Designing a minibinder against CutA1

A tryptophan stands out from a strand of the target, the divalent ion tolerance protein CutA1 from Pterygota. The site also includes acidic strand residues and a loop carrying proline, tyrosine, serine and valine just beyond the end of a helix.

Target sequence: MGDKIPTPYESGSNSVVFVTTPTKDAARKLARCITEHKLAACVNIIPQIESIYVWEGKVNEDSEYLMMIKTRTERIDELSKYVSENHPYSVAEVISLPIENGNLPYLNWIRETVPEKPVPK

Starting binder sequence: GSSFYRSLSPRERRAFRNLHRFLEENAEMFARIMRRSSGEDREELLSLLDEAIRAYAALAAASPEDQLYRAFQADFAMRRFPKLFERLKEELQ

This is the structural model for those sequences.
């Protein structure tokens, strides 16, 4: 049977992490790897985003992919390191926002799917 | 590909890691593209590859204060070369 009362969600204990990639293959490979390594519960891949930015005094426009990653906030540093080491870019675009609240069963599923940060020995 | 990477210094290897990984993972498909694509498409892809190689060489040679700037320049090349590669791969399938 397990617990009768679900654990309340602590605001900010899960996060959404965004990662931009230049290609679908890069997004798919990273998504599979971080999910398989249990660094993420879920990755949504949003195709055909437009990236508009100024570089060297000029406006640049690119078509890219956006990964929307749901995971435990305490695992973000480890996730960011993994992405940086395996991303096509030398400076991987990784940012996050804490999840304030939401549907409790879904938030608990994230917590159940992504293990807690390992304790250093 | 592989022999070029092995000829690099440790500093150069670190700078080229992302491009090397891409080429190693896609070596067979790259060979197919060179055989099957139009001359115009091959020239464009090789030009973008050359741009990426030059950007990573500049990163490898950069002083500490220039390294972030050169990393962003290399990422600019890695926005375009893999994208064209992916398009040409899809056209062969």
């Amino acid at each position: 049977m397990g617990d009768k009362i679900p654990t309340p969600y602590e605001s900010g204990s899960n996060s959404v992490v965004f990662v931009t990639t230049p290609t679908k293959d890069a997004a798919r490979k990273l998504a599979r790897c971080i999910t398989e390594h249990k660094l993420a519960a879920c990755v949504n891949i949003i195709p055909q985003i437009e990236s508009i930015y100024v570089w060297e005094g000029k406006v640049n426009e690119d078509s890219e992919y956006l990964m929307m990653i749901k995971t435990r906030t305490e695992r973000i540093d480890e996730l960011s390191k993994y992405v940086s080491e395996n991303h096509p870019y030398s400076v991987a675009e990784v940012i996050s926002l804490p999840i304030e609240n939401g549907n409790l069963p879904y938030l608990n599923w994230i917590r159940e799917t992504v293990p807690e940060k390992p304790v250093p020995k | 590909g592989s022999s070029f990477y092995r000829s690099l210094s440790p500093r150069e290897r670190r700078a080229f890691r992302n491009l090397h990984r891409f080429l190693e993972e896609n070596a067979e498909m790259f060979a197919r593209i060179m055989r099957r694509s139009s001359g115009e498409d091959r020239e464009e892809l090789l030009s973008l590859l050359d741009e990426a190689i030059r950007a990573y060489a500049a990163l490898a040679a950069a002083s500490p204060e220039d390294q972030l700037y050169r990393a962003f320049q290399a990422d600019f090349a890695m926005r375009r070369f893999p994208k064209l590669f992916e398009r040409l791969k899809e056209e062969l399938q």

The binder meets this site with helices 2 and 4. All structures and binding effects here are model predictions, and experiments might show something different. Each candidate alters the current lead, the best binder so far.

1. Asn18Lys, in helix 2, is predicted to strengthen binding and becomes the current lead. Asparagine hydrogen-bonds to the backbone of target Pro88 and Tyr89, whereas lysine reaches that of Ser84, Glu85 and His87. Its positive tip probably suits the carbonyls exposed where the target helix ends.

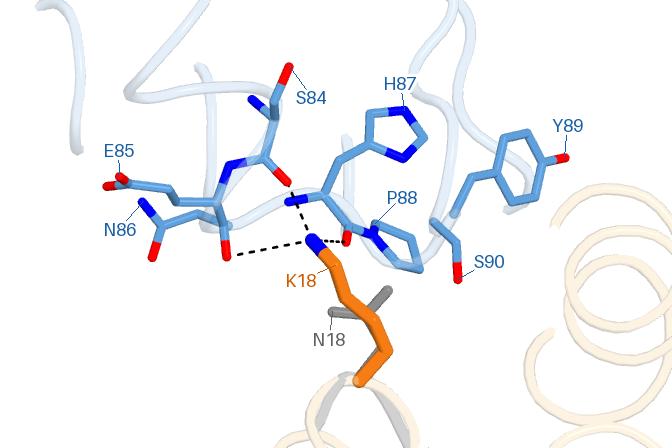
Asn18Lys, with the old side chain gray, the new one orange and target Ser84 through Ser90 blue. These views use one predicted model apiece and draw its polar contacts as dashes; the description keeps to bonds found in a majority of the models.

2. Arg79Tyr, in helix 4, brings a large predicted loss. Arginine forms salt bridges with target Asp62, Glu64 and Glu93, which tyrosine cannot replace. Their removal may matter, but the new complex is too uncertainly modelled to tell.

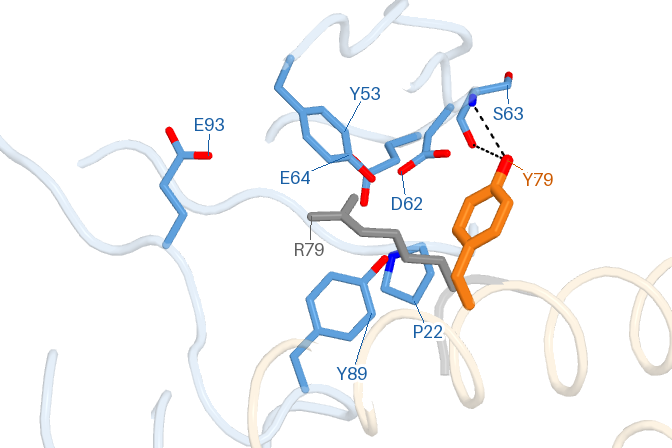
Arg79Tyr beside target Tyr53, Asp62, Glu64, Tyr89 and Glu93.

3. Phe72Met + Phe76His + Pro82Leu, all in helix 4, gives a far better predicted binder and is carried forward. Methionine keeps contact with target Trp55 and Val91, and histidine touches Tyr53 as well as Trp55. Leucine rests against target Pro88, where proline only grazed Thr23. Better packing and a more regular helix are plausible, but no single change can be credited.

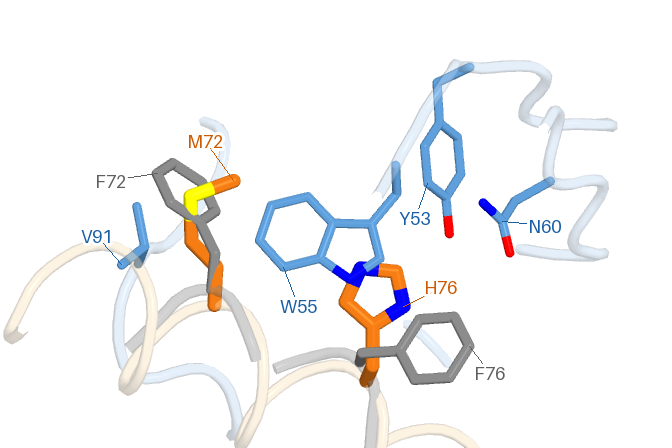
Phe76His and Phe72Met with target Tyr53, Trp55 and Val91.

4. Arg21Gly + Ala71Asn + Met72Arg is predicted to weaken binding greatly. In helix 2, glycine gives up hydrogen bonds to target Glu85 and Asn86. In helix 4, asparagine adds contact with target Ser90 and Val91, while arginine keeps Trp55 but loses Val91. A loosened helix or a charge on a nonpolar patch could contribute, though these effects cannot be separated.

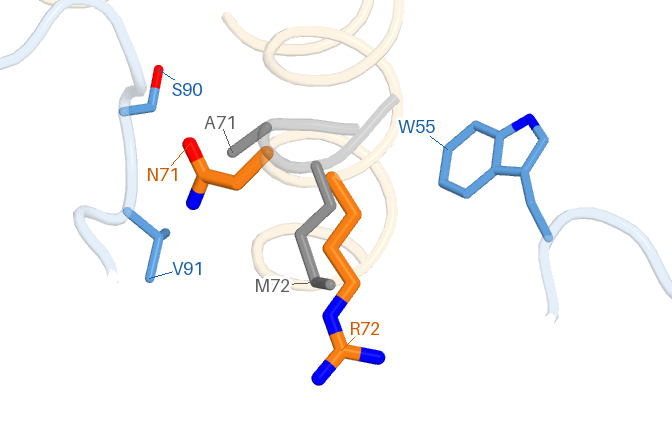
Ala71Asn and Met72Arg near target Trp55, Ser90 and Val91.

5. Ala71Glu leaves predicted binding about the same, so alanine stays. Glutamate lies against target Ser90 and Val91, which alanine hardly reaches, but the added contact brings no evident benefit.

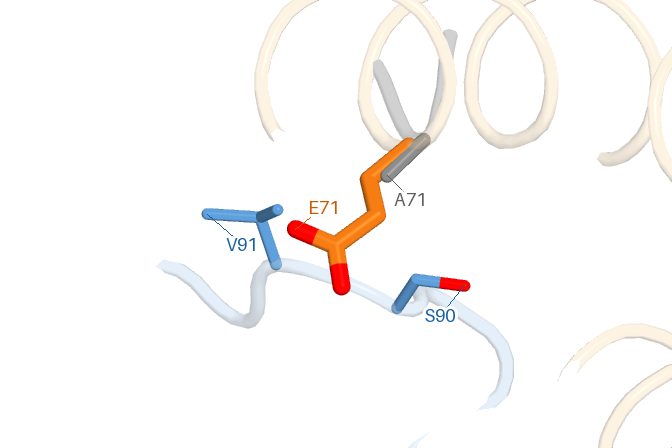
Ala71Glu next to target Ser90 and Val91.

6. Lys83Tyr, in helix 4, makes a much poorer predicted binder. Lysine hydrogen-bonds to the backbone of target Ser63, while tyrosine merely brushes that residue. A flexible amine probably reaches this backbone more easily than a rigid ring can.

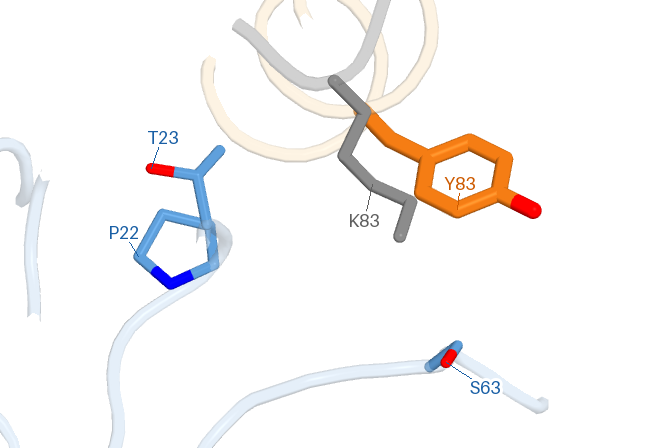
Lys83Tyr with target Pro22, Thr23 and Ser63.

7. Arg21Gln has little predicted effect and is set aside. Hydrogen bonds to target Glu85 and Asn86 disappear, but so does a close approach to the positive target Lys29. The two effects may cancel.

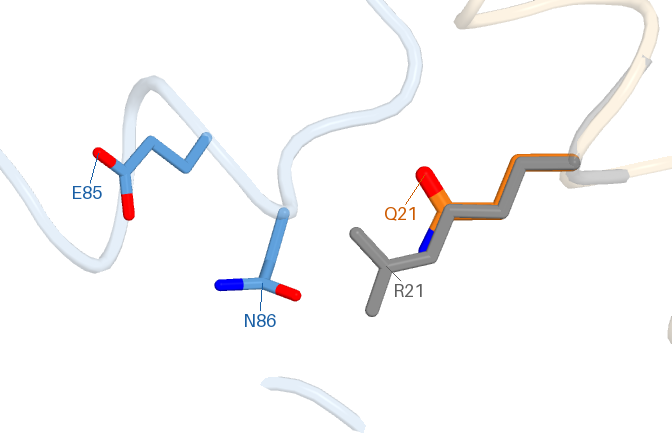
Arg21Gln beside target Glu85 and Asn86.

8. With His76Leu, predicted binding holds steady, and histidine remains. Both side chains sit against target Tyr53 and Trp55, suggesting that covering these rings does not require an aromatic partner.

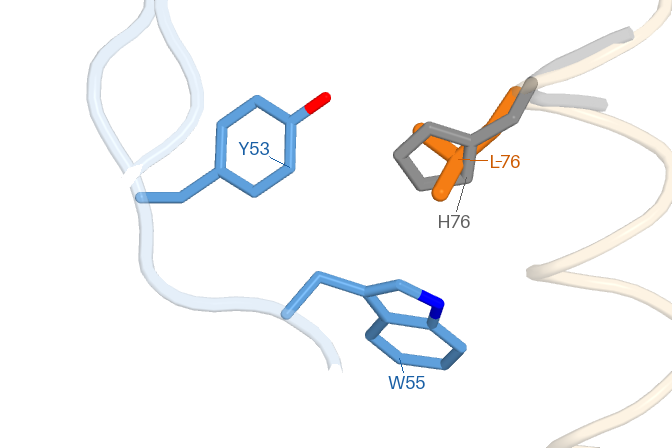
His76Leu against target Tyr53 and Trp55.

9. Arg79Tyr, tried again, yields a predicted gain and joins the current lead. Tyrosine gives up the salt bridge to target Asp62, but still lies against Asp62 and Tyr89 and hydrogen-bonds to the Ser63 backbone. Binder Leu82 and Lys83 also gain contacts with target Pro22. Only the three changes of candidate 3 distinguish this binder from candidate 2, so the value of tyrosine evidently depends on its helix neighbours.

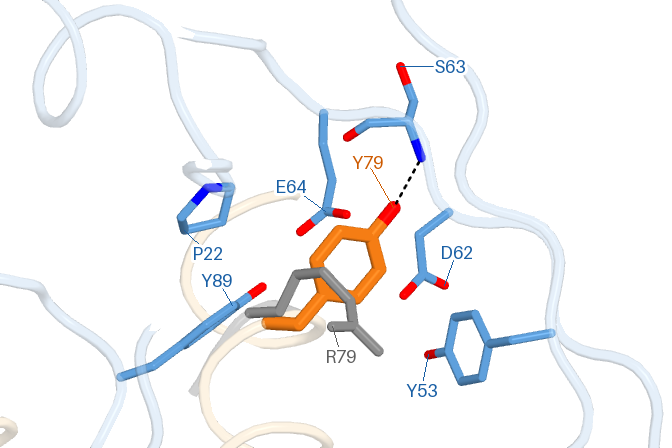
Arg79Tyr among target Pro22, Asp62, Ser63 and Tyr89.

10. Tyr56Leu, in helix 3, is predicted to be neutral and is not kept. Tyrosine skims target Pro88 and Ser90, and leucine only Ser90, consistent with a position on the fringe of the interface.

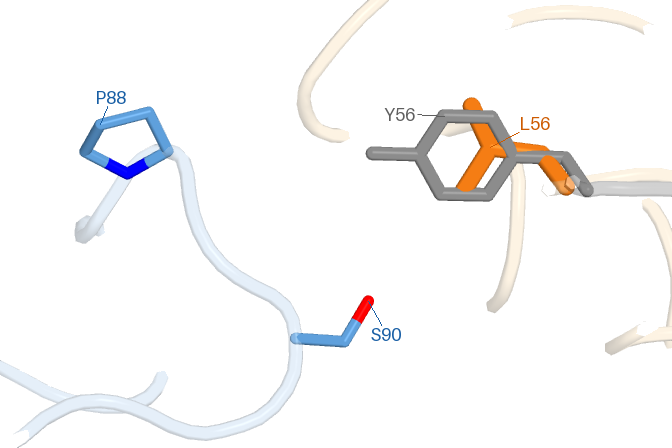
Tyr56Leu near target Pro88 and Ser90.

11. Arg21Glu makes no appreciable difference to predicted binding, so arginine stays. Reversing the charge removes the likely repulsion from target Lys29, but the hydrogen bond to Asn86 goes too, and glutamate finds no lasting partner.

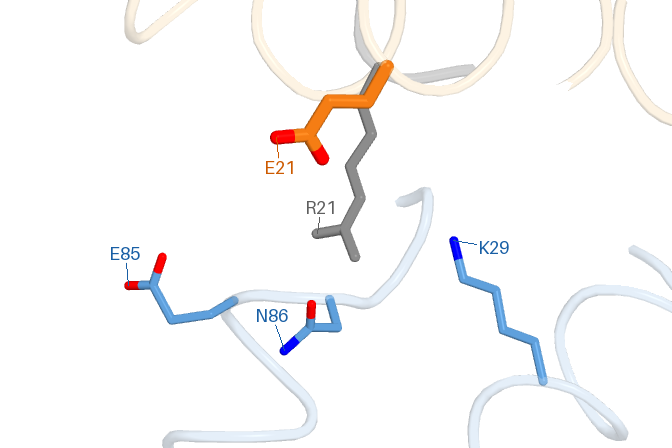
Arg21Glu with target Lys29, Glu85 and Asn86.

12. Lys89Tyr, late in helix 4, gives a comparable predicted binder and is not adopted. The salt bridge to target Asp25 vanishes without replacement, which suggests that this pair contributes little, as is common for charges exposed to water.

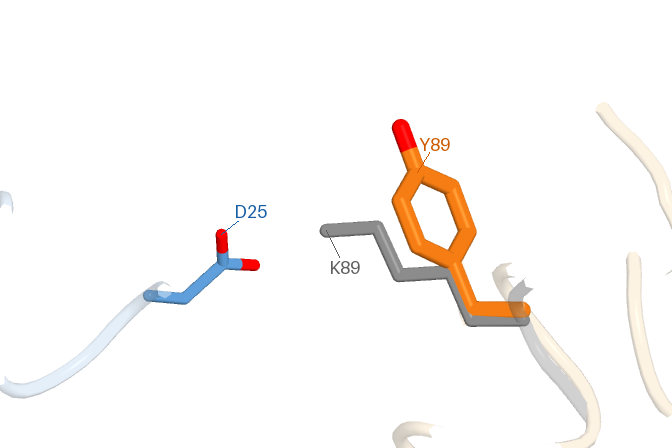
Lys89Tyr beside target Asp25.

13. Arg17Asn + Met72Leu + Gln73Asn leaves predicted binding level, and the current lead stands. Binder position 17, in helix 2, loses its hydrogen bond to the target Glu85 backbone, and position 73 loses its bond to target Glu56. Leucine covers target Trp55 and Val91 as methionine does, perhaps preserving the more important contact.

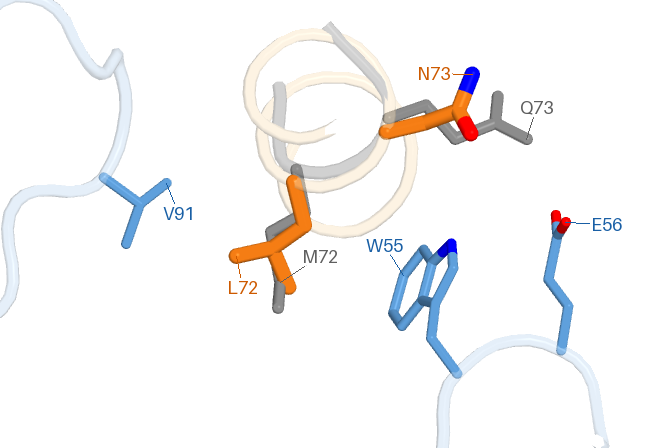
Met72Leu and Gln73Asn with target Trp55, Glu56 and Val91.

14. Glu25Asp, in helix 2, produces no clear predicted gain or loss and is left out. The shorter acid maintains the salt bridge to target Lys29, so either length appears to serve.

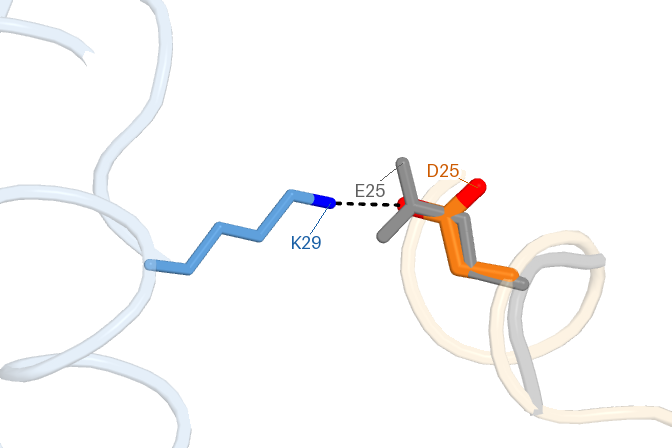
Glu25Asp facing target Lys29.

15. Lys18Glu is predicted to weaken binding sharply. Glutamate cannot donate lysine's hydrogen bonds to the backbone of target Ser84, Glu85 and His87, and it retains only contact with Pro88. Binder Arg17 and Arg21 lose hydrogen bonds as well. The carbonyls at the helix end probably disfavour a negative charge.

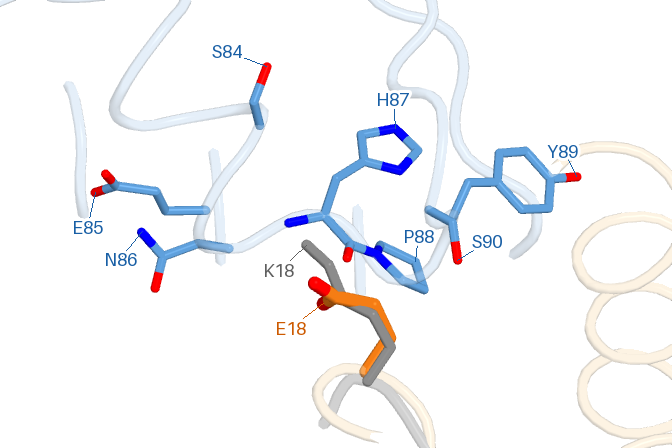
Lys18Glu alongside target Ser84 through Ser90.

16. A large predicted loss follows from Tyr79Asp. Aspartate hydrogen-bonds to target Tyr89, but loses the bond to the Ser63 backbone and sits close to the acidic Asp62 and Glu64. Charge repulsion is a likely cause, and binder Lys83 and Glu86 also shed contacts.

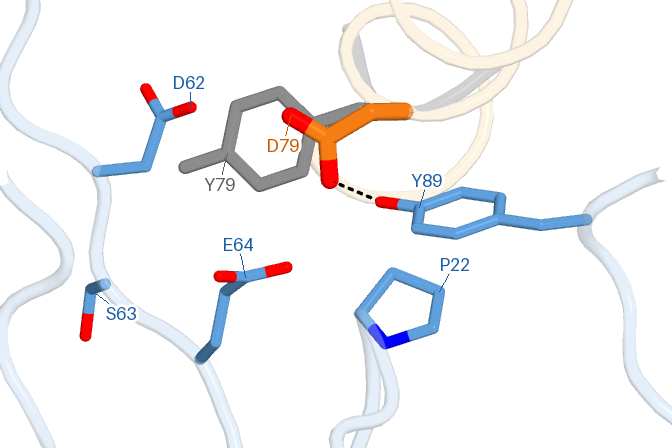
Tyr79Asp among target Asp62, Ser63, Glu64 and Tyr89.

17. His76Arg is predicted to bind about as well as the current lead, which is retained. Arginine keeps the hydrogen bond to target Tyr53 and the contact with Trp55, trading packing against Tyr53 for a bond to Asn60. This position seems to accept varied chemistry.

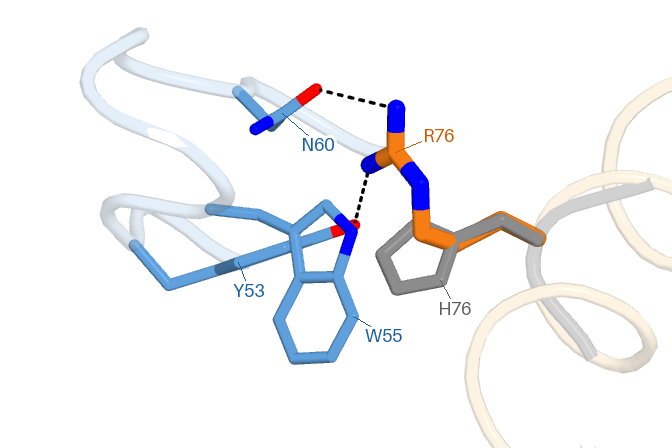
His76Arg with target Tyr53, Trp55 and Asn60.

18. Asp75Pro, in helix 4, gives a far poorer predicted binder. Aspartate nestles against target Tyr89 and Ser90 and hydrogen-bonds to the backbone of Ser90 and Val91. Proline cannot make those bonds and may distort the helix, but no reliable model of the complex is available to distinguish these causes.

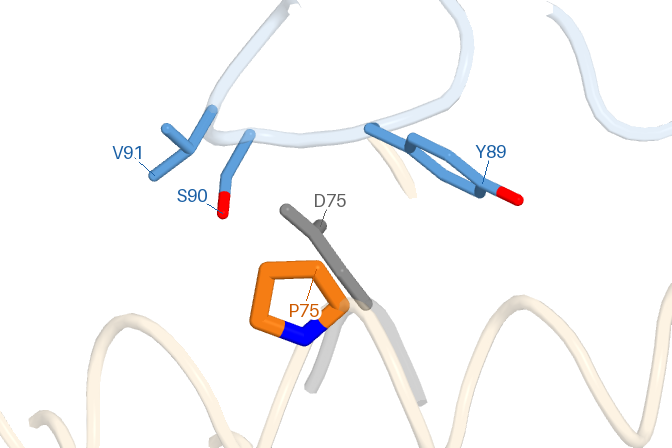
Asp75Pro beside target Tyr89, Ser90 and Val91.

19. Arg17Lys leaves predicted binding essentially unchanged and is not kept. Arginine's hydrogen bond to the target Glu85 backbone is lost and lysine makes no persistent contact, so that bond appears dispensable.

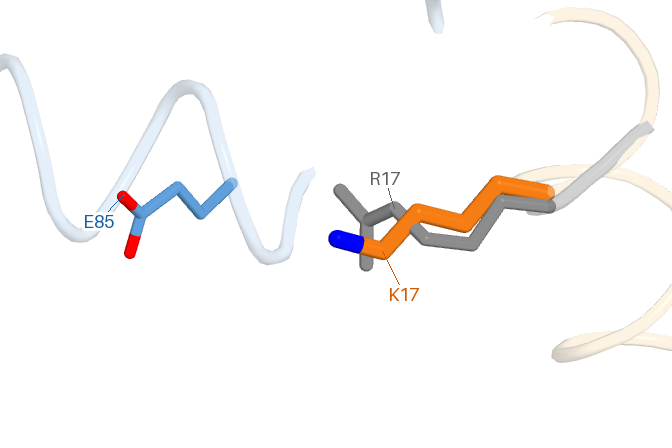
Arg17Lys near target Glu85.

The best design overall is candidate 9, which carries Asn18Lys + Phe72Met + Phe76His + Arg79Tyr + Pro82Leu. It is a far better predicted binder than the starting design, and its interface is confidently modelled.

Final binder sequence: GSSFYRSLSPRERRAFRKLHRFLEENAEMFARIMRRSSGEDREELLSLLDEAIRAYAALAAASPEDQLYRAMQADHAMYRFLKLFERLKEELQ

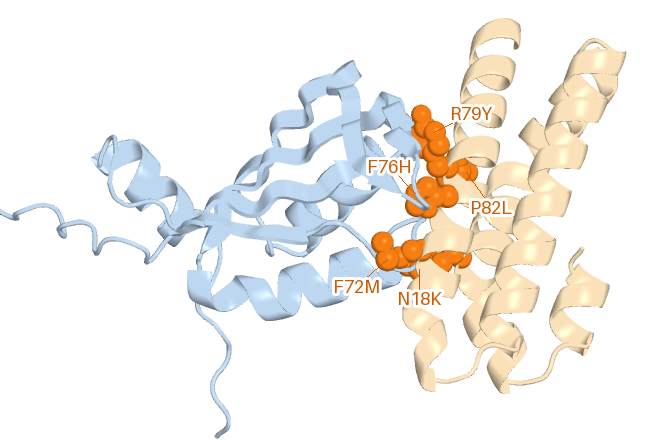
The final complex, with the target pale blue, the binder pale orange and side chains that differ from the start as orange spheres.

Against this target, the predictions favour side chains that hydrogen-bond to exposed backbone. Binder Lys18 supplies a positive donor at the helix end around target Ser84 to His87, binder Asp75 a short acceptor for the loop at target Ser90 and Val91, and binder Lys83 a flexible donor for target Pro22 and Ser63. At binder position 79, tyrosine is preferred alongside Met72, His76 and Leu82, whereas arginine does much better without that set.

The predictions also favour covering target Trp55 and Val91 with a nonpolar side chain at binder position 72, and target Pro22 and Pro88 with leucine at 82, although both lessons rest on combined changes. Binder position 76 accepts histidine, leucine or arginine, and positions 17, 21, 25, 56, 71 and 89 tolerate the single changes tried. The choices to avoid are an acid at 18 or 79, proline at 75, tyrosine at 83, and the combination of Gly21, Asn71 and Arg72.